# Editing a nanobody against a Spirosoma DUF2442 domain-containing protein

The site on this DUF2442 domain-containing protein from Spirosoma mixes exposed leucine and isoleucine side chains with acidic and basic ones. A binder has to cover the nonpolar patches without burying the neighboring charges unpaired. All structures and outcomes here come from computer prediction, and nothing has been measured in the laboratory.

Target sequence: MTSLENNIVDKPATDPVDQLILERGLRIKQLFFSVEMDRMLILLTNGNVLNLRLSQYERLKNATSVQLLQYSLIGNGIAVSWDELDEDLSLKGFIKQAALTNAVRQLEVAV

Starting nanobody: DVQLVESGGGLVQAGGSLRVSCAASGRTLRDYVMGWFRQAPGKEREFVAAILWRFNDTYYADSVKGRFTISRDSAKNTVYLQMNSLKPEDTAVYYCAAGRLDDVPEPSEPSSYAYWGQGTQVTVSS

The predicted pose of the binder on its target:
């Protein structure tokens, strides 16, 4: 904090997602699914959970629970792969999708 | 097993743009992290940008964010660094690096990368 704080005014814009992943080491720890509820939960190494919809992912939305559970964490959880479903998704992508979903929800409430 | 050749360096005036390229051979890069690092005389090699090939995720050092863009071309097995709004401080030898994603726990750390090119000189005059 202190050394970066000394240069906040002088720095180009800092991407907080990049900081979480590169500097703080945030990674995917585990995934959970409910096909019936159209949900994919991403447990992160800091204890937070991202809540995403399976239907937002073309190659996941029609997968069975058995197929969804057959994932592999890549790069110690910087990404995840489903070889059988031919789908590869990154932590950065999950965070951005979750942030977009939350931003849209906030705009709907404020209207 | 991965051979990396950088090209596109040269002399450019401050405020100008330059694109450097890194052609990879020997293996497909699907499971690789590709990085750009730079080293000015008398300084340590510093991180510039990285791309996780498979996911097209990009990461940048704070000093270049907003000015530099890393990208890839799968057909040419090549990584690019588009450098805009160049400053004299950007003068350095730019090195391309590659490592398997499972062996690179920190994309900004040079010791994580197994393969390096010989570098291309970028000189920014004021």
């Amino acid at each position: 904090m202190t050394s970066l704080e000394n240069n906040i005014v002088d720095k180009p814009a800092t991407d907080p997602v990049d900081q979480l992943i590169l500097e703080r080491g945030l990674r995917i720890k585990q995934l959970f699914f409910s096909v019936e509820m159209d949900r994919m939960l991403i447990l992160l190494t800091n204890g937070n959970v991202l809540n995403l919809r399976l239907s937002q992912y073309e190659r996941l939305k029609n997968a069975t629970s058995v197929q969804l559970l057959q994932y592999s964490l890549i790069g110690n959880g910087i990404a995840v792969s489903w070889d059988e479903l031919d789908e590869d998704l990154s932590l950065k992508g999950f965070i951005k999708q979750a942030a977009l979903t939350n931003a849209v929800r906030q705009l709907e409430v404020a209207v | 097993d991965v051979q990396l050749v950088e090209s596109g360096g040269g002399l450019v005036q401050a405020g100008g743009s330059l694109r450097v390229s890194c052609a990879a051979s020997g293996r497909t890069l699907r499971d690789y992290v590709m990085g750009w690092f730079r080293q000015a005389p008398g300084k340590e090699r510093e991180f510039v940008a990285a791309i996780l090939w498979r996911f097209n995720d990009t990461y940048y050092a704070d000093s270049v964010k907003g000015r530099f863009t890393i990208s890839r071309d799968s057909a040419k097995n090549t990584v690019y660094l588009q450098m805009n709004s160049l400053k004299p401080e950007d003068t350095a030898v730019y090195y391309c690096a590659a490592g398997r994603l499972d062996d690179v726990p920190e994309p900004s750390e040079p010791s994580s990368y197994a393969y390096w090119g010989q570098g291309t000189q970028v000189t920014v005059s004021s």

Residues are numbered sequentially along each chain, not by an antibody scheme. Each round edits the baseline, the best design so far, and is compared with it.

## Round 1: Y59R

Y59R, in CDR2, gives a far poorer predicted binder. Tyr59 lies against the target's Asp18, Ile21, Leu22 and Lys92, whereas the arginine variant cannot be placed reliably. The ring probably supplies a broad nonpolar face that a flexible, charged chain cannot replace.

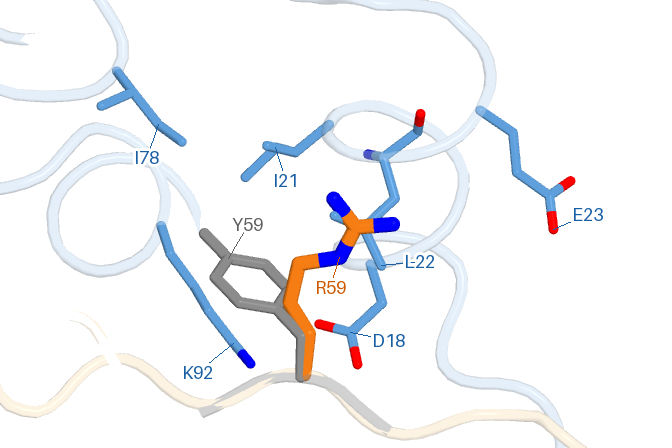
Y59R, overlaid on the earlier design's pose near target Asp18, Ile21, Leu22 and Lys92, with the old side chain gray, the new one orange and target residues blue. Each close-up shows one of several predicted models, with close polar atoms joined by dashes; some don't hold up in repeat predictions, and the text doesn't count them.

## Round 2: D57I

With D57I, also in CDR2, the design ranks much lower. Asp57 hydrogen-bonds to target Ser90 and rests against Lys92; with isoleucine, the binding geometry becomes uncertain. A hydrocarbon side chain can neither accept that bond nor complement the lysine's charge, which may explain the loss.

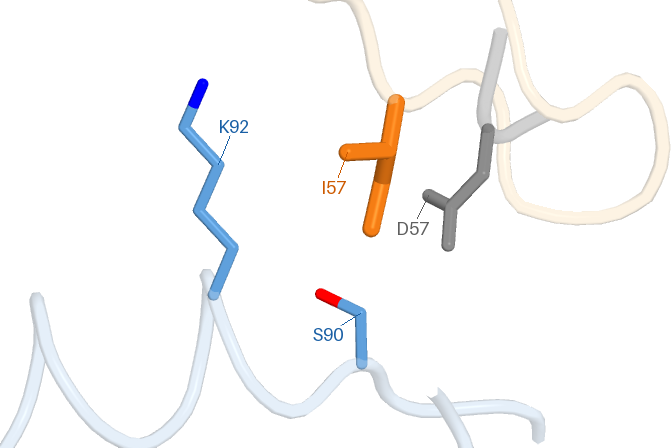
D57I beside target Ser90 and Lys92.

## Round 3: F55S

F55S sharply reduces predicted binding. Phe55, in CDR2, covers the target's strand residues Ala79, Asp88, Leu89 and Ser90, and the serine variant has no dependable docking arrangement. Serine is presumably too small and polar to cover this surface.

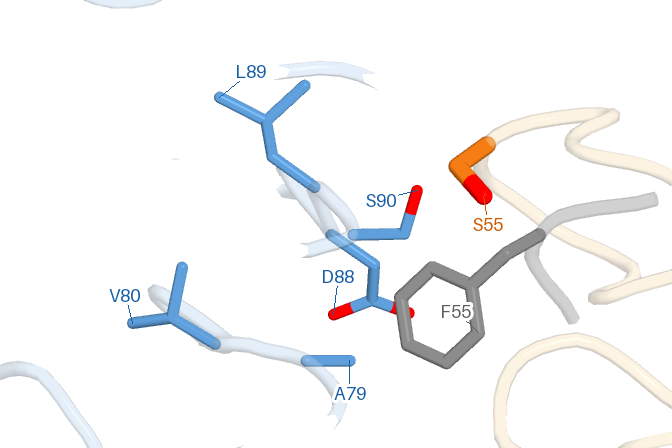
F55S with target Ala79, Asp88, Leu89 and Ser90.

## Round 4: S108L

S108L, in CDR3, improves the modelled interface and enters the baseline. Ser108 only grazes target Leu22, while leucine settles against both Leu22 and Glu23. The longer nonpolar side chain likely buries more of this helix.

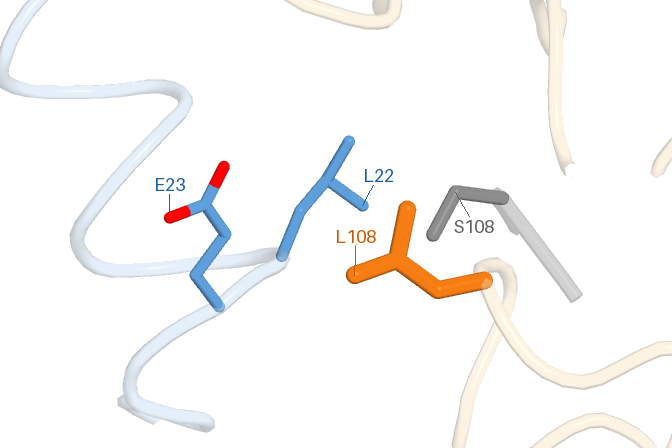
S108L next to target Leu22 and Glu23.

## Round 5: L101F

After L101F, in CDR3, the design ranks worse. Leucine and phenylalanine both contact target Ile74, so the contacts do not explain the decline. The rigid ring may fit the available space less well.

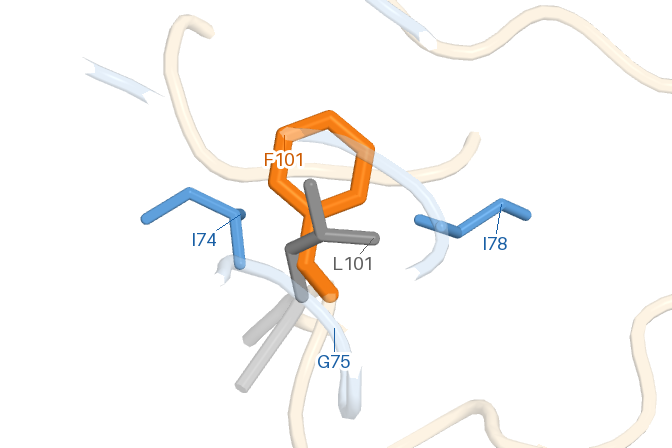
L101F near target Ile74, Gly75 and Ile78.

## Round 6: D102Y

D102Y, in CDR3, yields a poorer predicted binder. Asp102 hydrogen-bonds to the backbone of target Gly75, whereas tyrosine leans on Ile74. Elsewhere, the binder's Glu106 gains a salt bridge with target Arg27, and its Arg54 loses a hydrogen bond to Ser81. The bulky ring may be hard to accommodate at this loop.

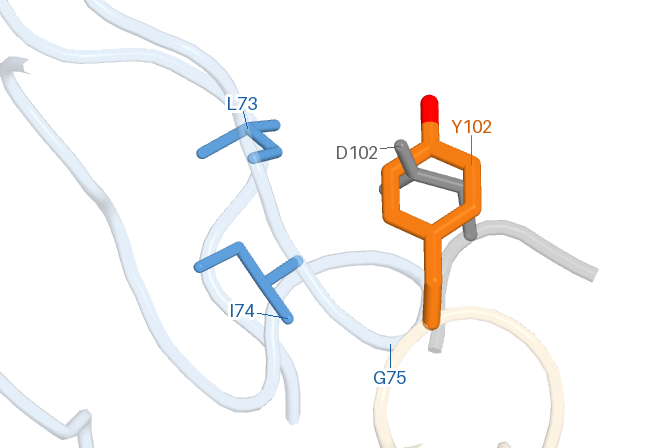
D102Y alongside target Leu73, Ile74 and Gly75.

## Round 7: P107L

P107L, in CDR3, ranks higher and is carried forward. Both proline and leucine touch target Leu22, but the surroundings adjust: the binder's Phe55 reaches target Ile74, and its Leu101 moves from Ile74 to Gly75. Leucine may fit Leu22 better or let the loop settle differently; the contacts do not distinguish these possibilities.

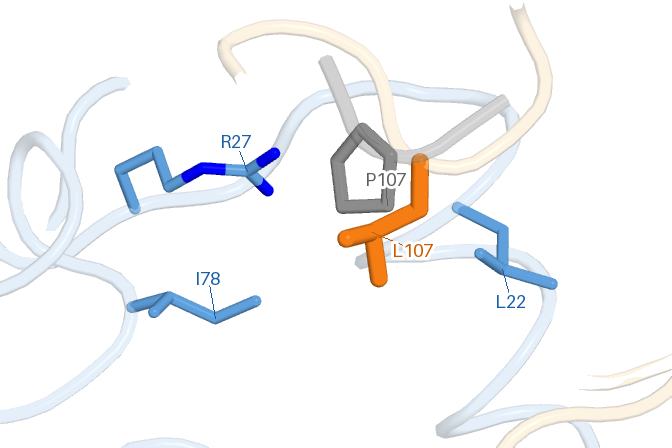
P107L with target Leu22, Arg27 and Ile78.

## Round 8: L101I

L101I leaves predicted binding essentially unchanged, so leucine stays. Leu101 meets target Gly75 and Ile78, and isoleucine meets Ile74 and Ile78. Distant changes include a new backbone hydrogen bond from binder Tyr60 to target Asp18. Either aliphatic isomer seems to suit this nonpolar patch.

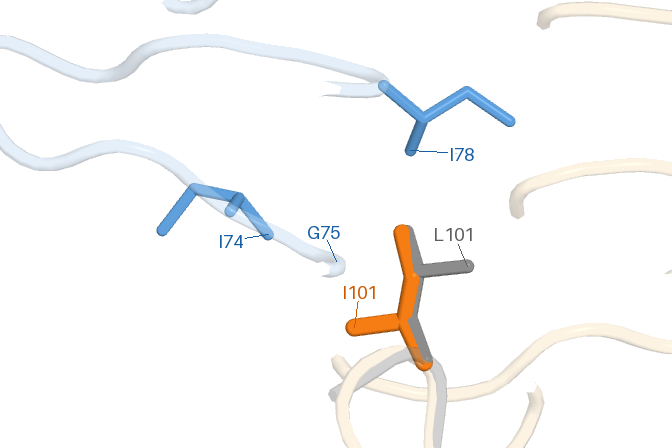
L101I among target Ile74, Gly75 and Ile78.

## Round 9: F55Q

With F55Q, the modelled interface deteriorates. Glutamine retains phenylalanine's contacts with target Ala79, Asp88 and Ser90 but gives up Ile74 and Leu89. The binder's Arg30 also switches its salt bridge from Asp88 to Asp83, and its Arg54 lets go of Ser81. Together with the serine result, this suggests that position 55 needs both bulk and nonpolar character.

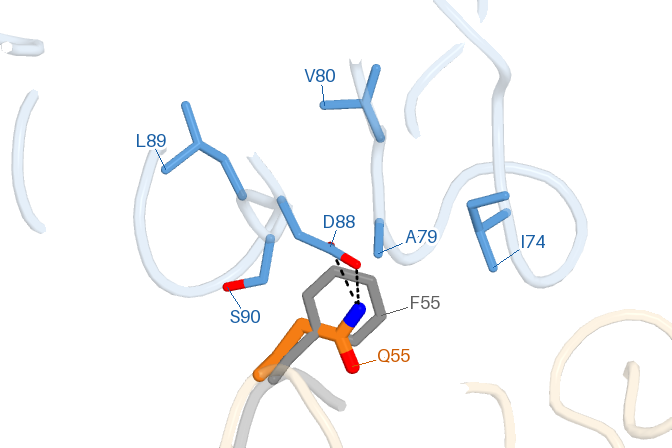
F55Q facing target Ile74, Ala79, Asp88, Leu89 and Ser90.

## Round 10: D102E

D102E ranks about level with the baseline and is not retained. The longer glutamate only brushes target Gly75, losing aspartate's hydrogen bond to its backbone. That bond apparently contributes little, so its loss alone is unlikely to explain the tyrosine result.

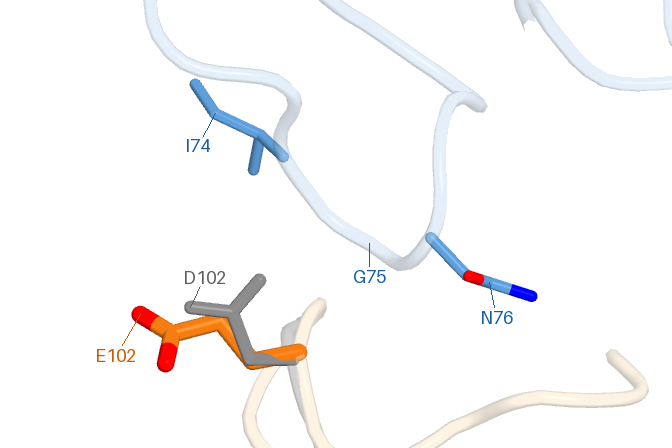
D102E beside target Ile74, Gly75 and Asn76.

## Round 11: R54G

R54G, in CDR2, reduces predicted binding. Arg54 forms salt bridges with target Asp83 and Asp88 and a hydrogen bond with Ser81; glycine makes no lasting contact. The nanobody also repositions, and its Arg30 loses the salt bridge to Asp88. Either the missing interactions or a more flexible loop could be responsible.

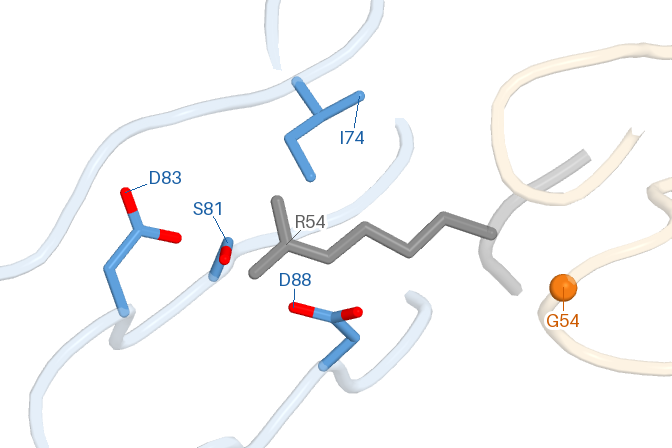
R54G near target Ser81, Asp83 and Asp88.

## Round 12: R54I

R54I makes no appreciable difference to the ranking, and the baseline stands. Like glycine, isoleucine gives up arginine's bonds to target Ser81, Asp83 and Asp88 and finds no stable partner. Those bonds therefore appear dispensable, making loop flexibility the more plausible reason for glycine's result.

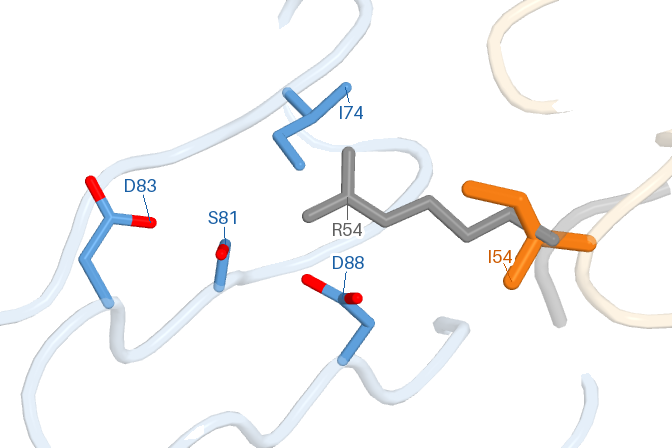
R54I with target Ser81, Asp83 and Asp88.

## Round 13: L107N

L107N produces a much poorer predicted binder. Leu107 sits against target Leu22, while asparagine has no persistent contact with the target. Proline and leucine both offer hydrocarbon surface here, so the polar amide is probably a poor partner for Leu22.

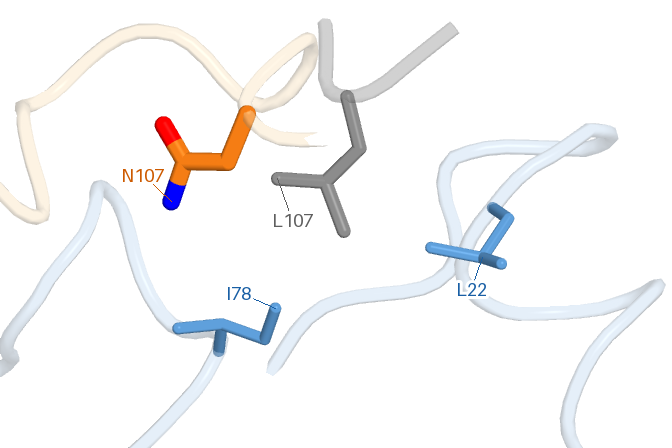
L107N close to target Leu22 and Ile78.

## Round 14: R54K

The R54K design ranks better and becomes the baseline. Lysine keeps arginine's packing and salt bridge with target Asp88 but drops Ser81 and Asp83. The nanobody shifts, bringing its Leu101 and Asp102 against target Ile74 as its Phe55 leaves that residue. The gain may come from this altered fit, since charge is unchanged and uncharged isoleucine matches arginine.

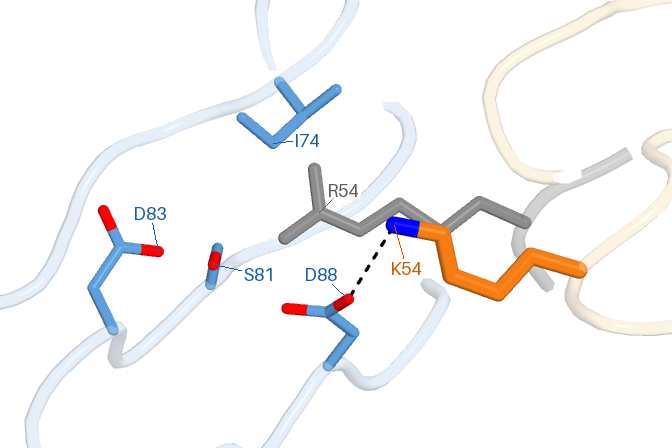
R54K with target Ile74, Ser81, Asp83 and Asp88.

## Round 15: D102R

Predicted binding holds steady with D102R, which is set aside. Asp102 now touches target Ile74 as well as bonding to the Gly75 backbone, while arginine only skims both. Tolerance of a charge reversal suggests that charge matters little here.

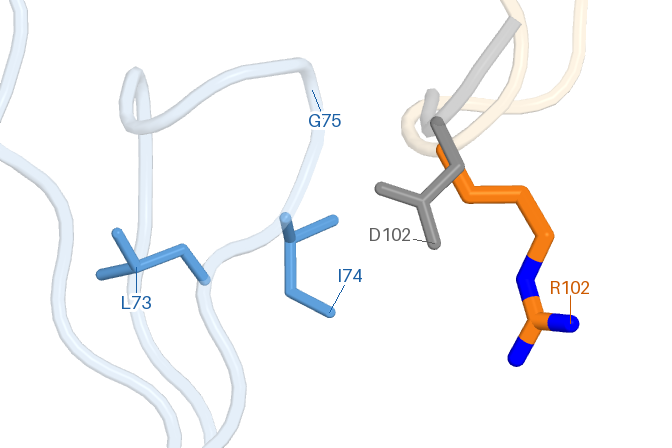
D102R next to target Leu73, Ile74 and Gly75.

## Round 16: D102V

D102V ranks much the same as the baseline, and aspartate remains. Valine preserves the contact with target Ile74 but lacks the hydrogen bond to Gly75. The position appears permissive, with the aromatic tyrosine the only replacement tried that ranks lower.

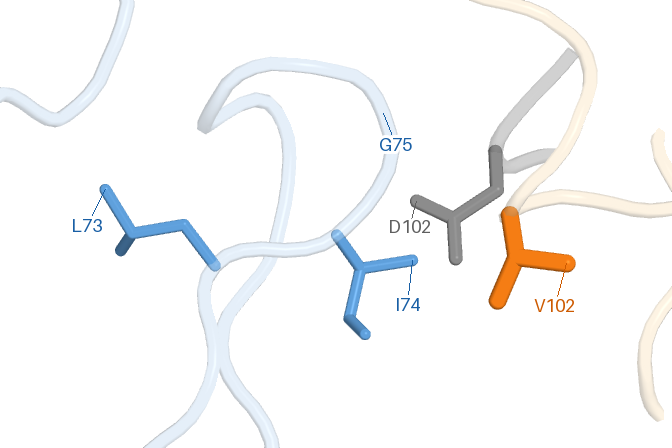
D102V near target Leu73, Ile74 and Gly75.

## Round 17: R30Q

R30Q, in CDR1, has no clear effect on the modelled interface and is not adopted. Arg30, which starts out in a salt bridge with target Asp88, makes only glancing contact in this baseline, and glutamine makes none consistently. There is seemingly little left to lose.

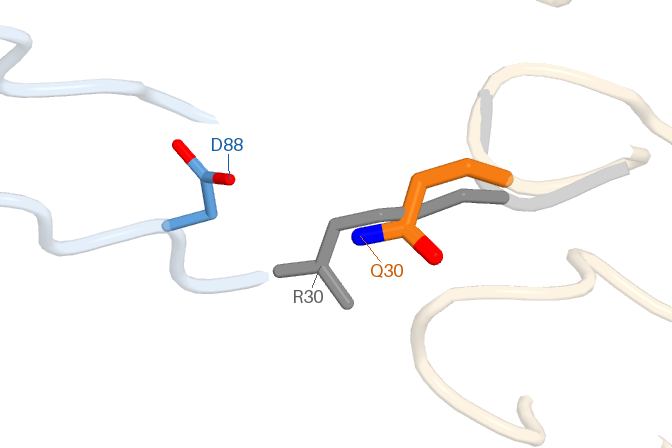
R30Q and target Asp88.

## Round 18: L52F

With L52F, in CDR2, the design ranks far worse. Leucine and phenylalanine both contact target Ile78. However, the binder's Phe47 loses target Leu22 and its Asp102 loses Ile74, although its Lys65 regains a salt bridge with Asp18. The larger ring may wedge neighboring parts of the interface apart.

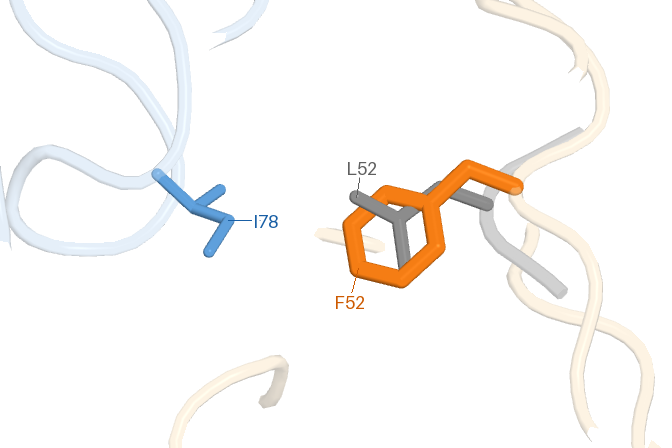
L52F against target Ile78.

## The resulting design

The best design overall carries S108L, P107L and R54K. It ranks far higher than the starting nanobody, and its interface is predicted with confidence.

Final nanobody: DVQLVESGGGLVQAGGSLRVSCAASGRTLRDYVMGWFRQAPGKEREFVAAILWKFNDTYYADSVKGRFTISRDSAKNTVYLQMNSLKPEDTAVYYCAAGRLDDVPELLEPSSYAYWGQGTQVTVSS

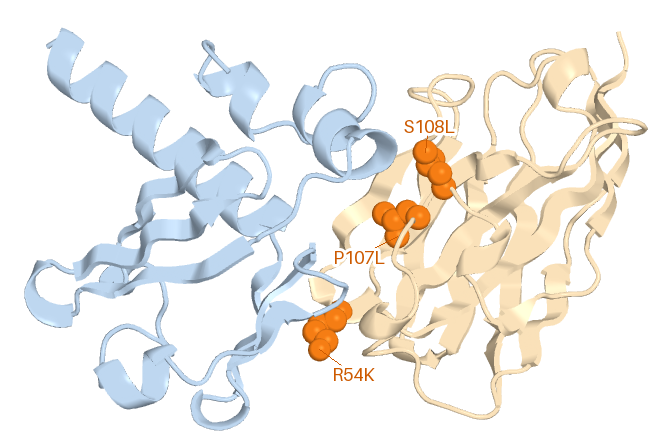
The whole final complex, with the target pale blue, the binder pale orange and side chains that differ from the start as orange spheres.

## What this target wants from a binder

The predictions favor nonpolar coverage of the target's Leu22, supplied by the binder's Leu107, Leu108, Tyr59 and framework Phe47. In CDR2, they favor the aromatic Tyr59 over the helical surface, Phe55 over Ala79 and Leu89, and Asp57 as a polar partner for Ser90 and Lys92. Around target Ile74 and Ile78, aliphatic side chains are preferred: leucine at binder position 52, and leucine or isoleucine at 101.

Lysine is the best-ranked residue tried at binder position 54, where it pairs with target Asp88. Position 102 accepts acidic, basic or small nonpolar side chains, and position 30 tolerates glutamine. The models disfavor aromatic rings at 52, 101 and 102, glycine at 54, isoleucine at 57, arginine at 59, and polar replacements at 55 and 107.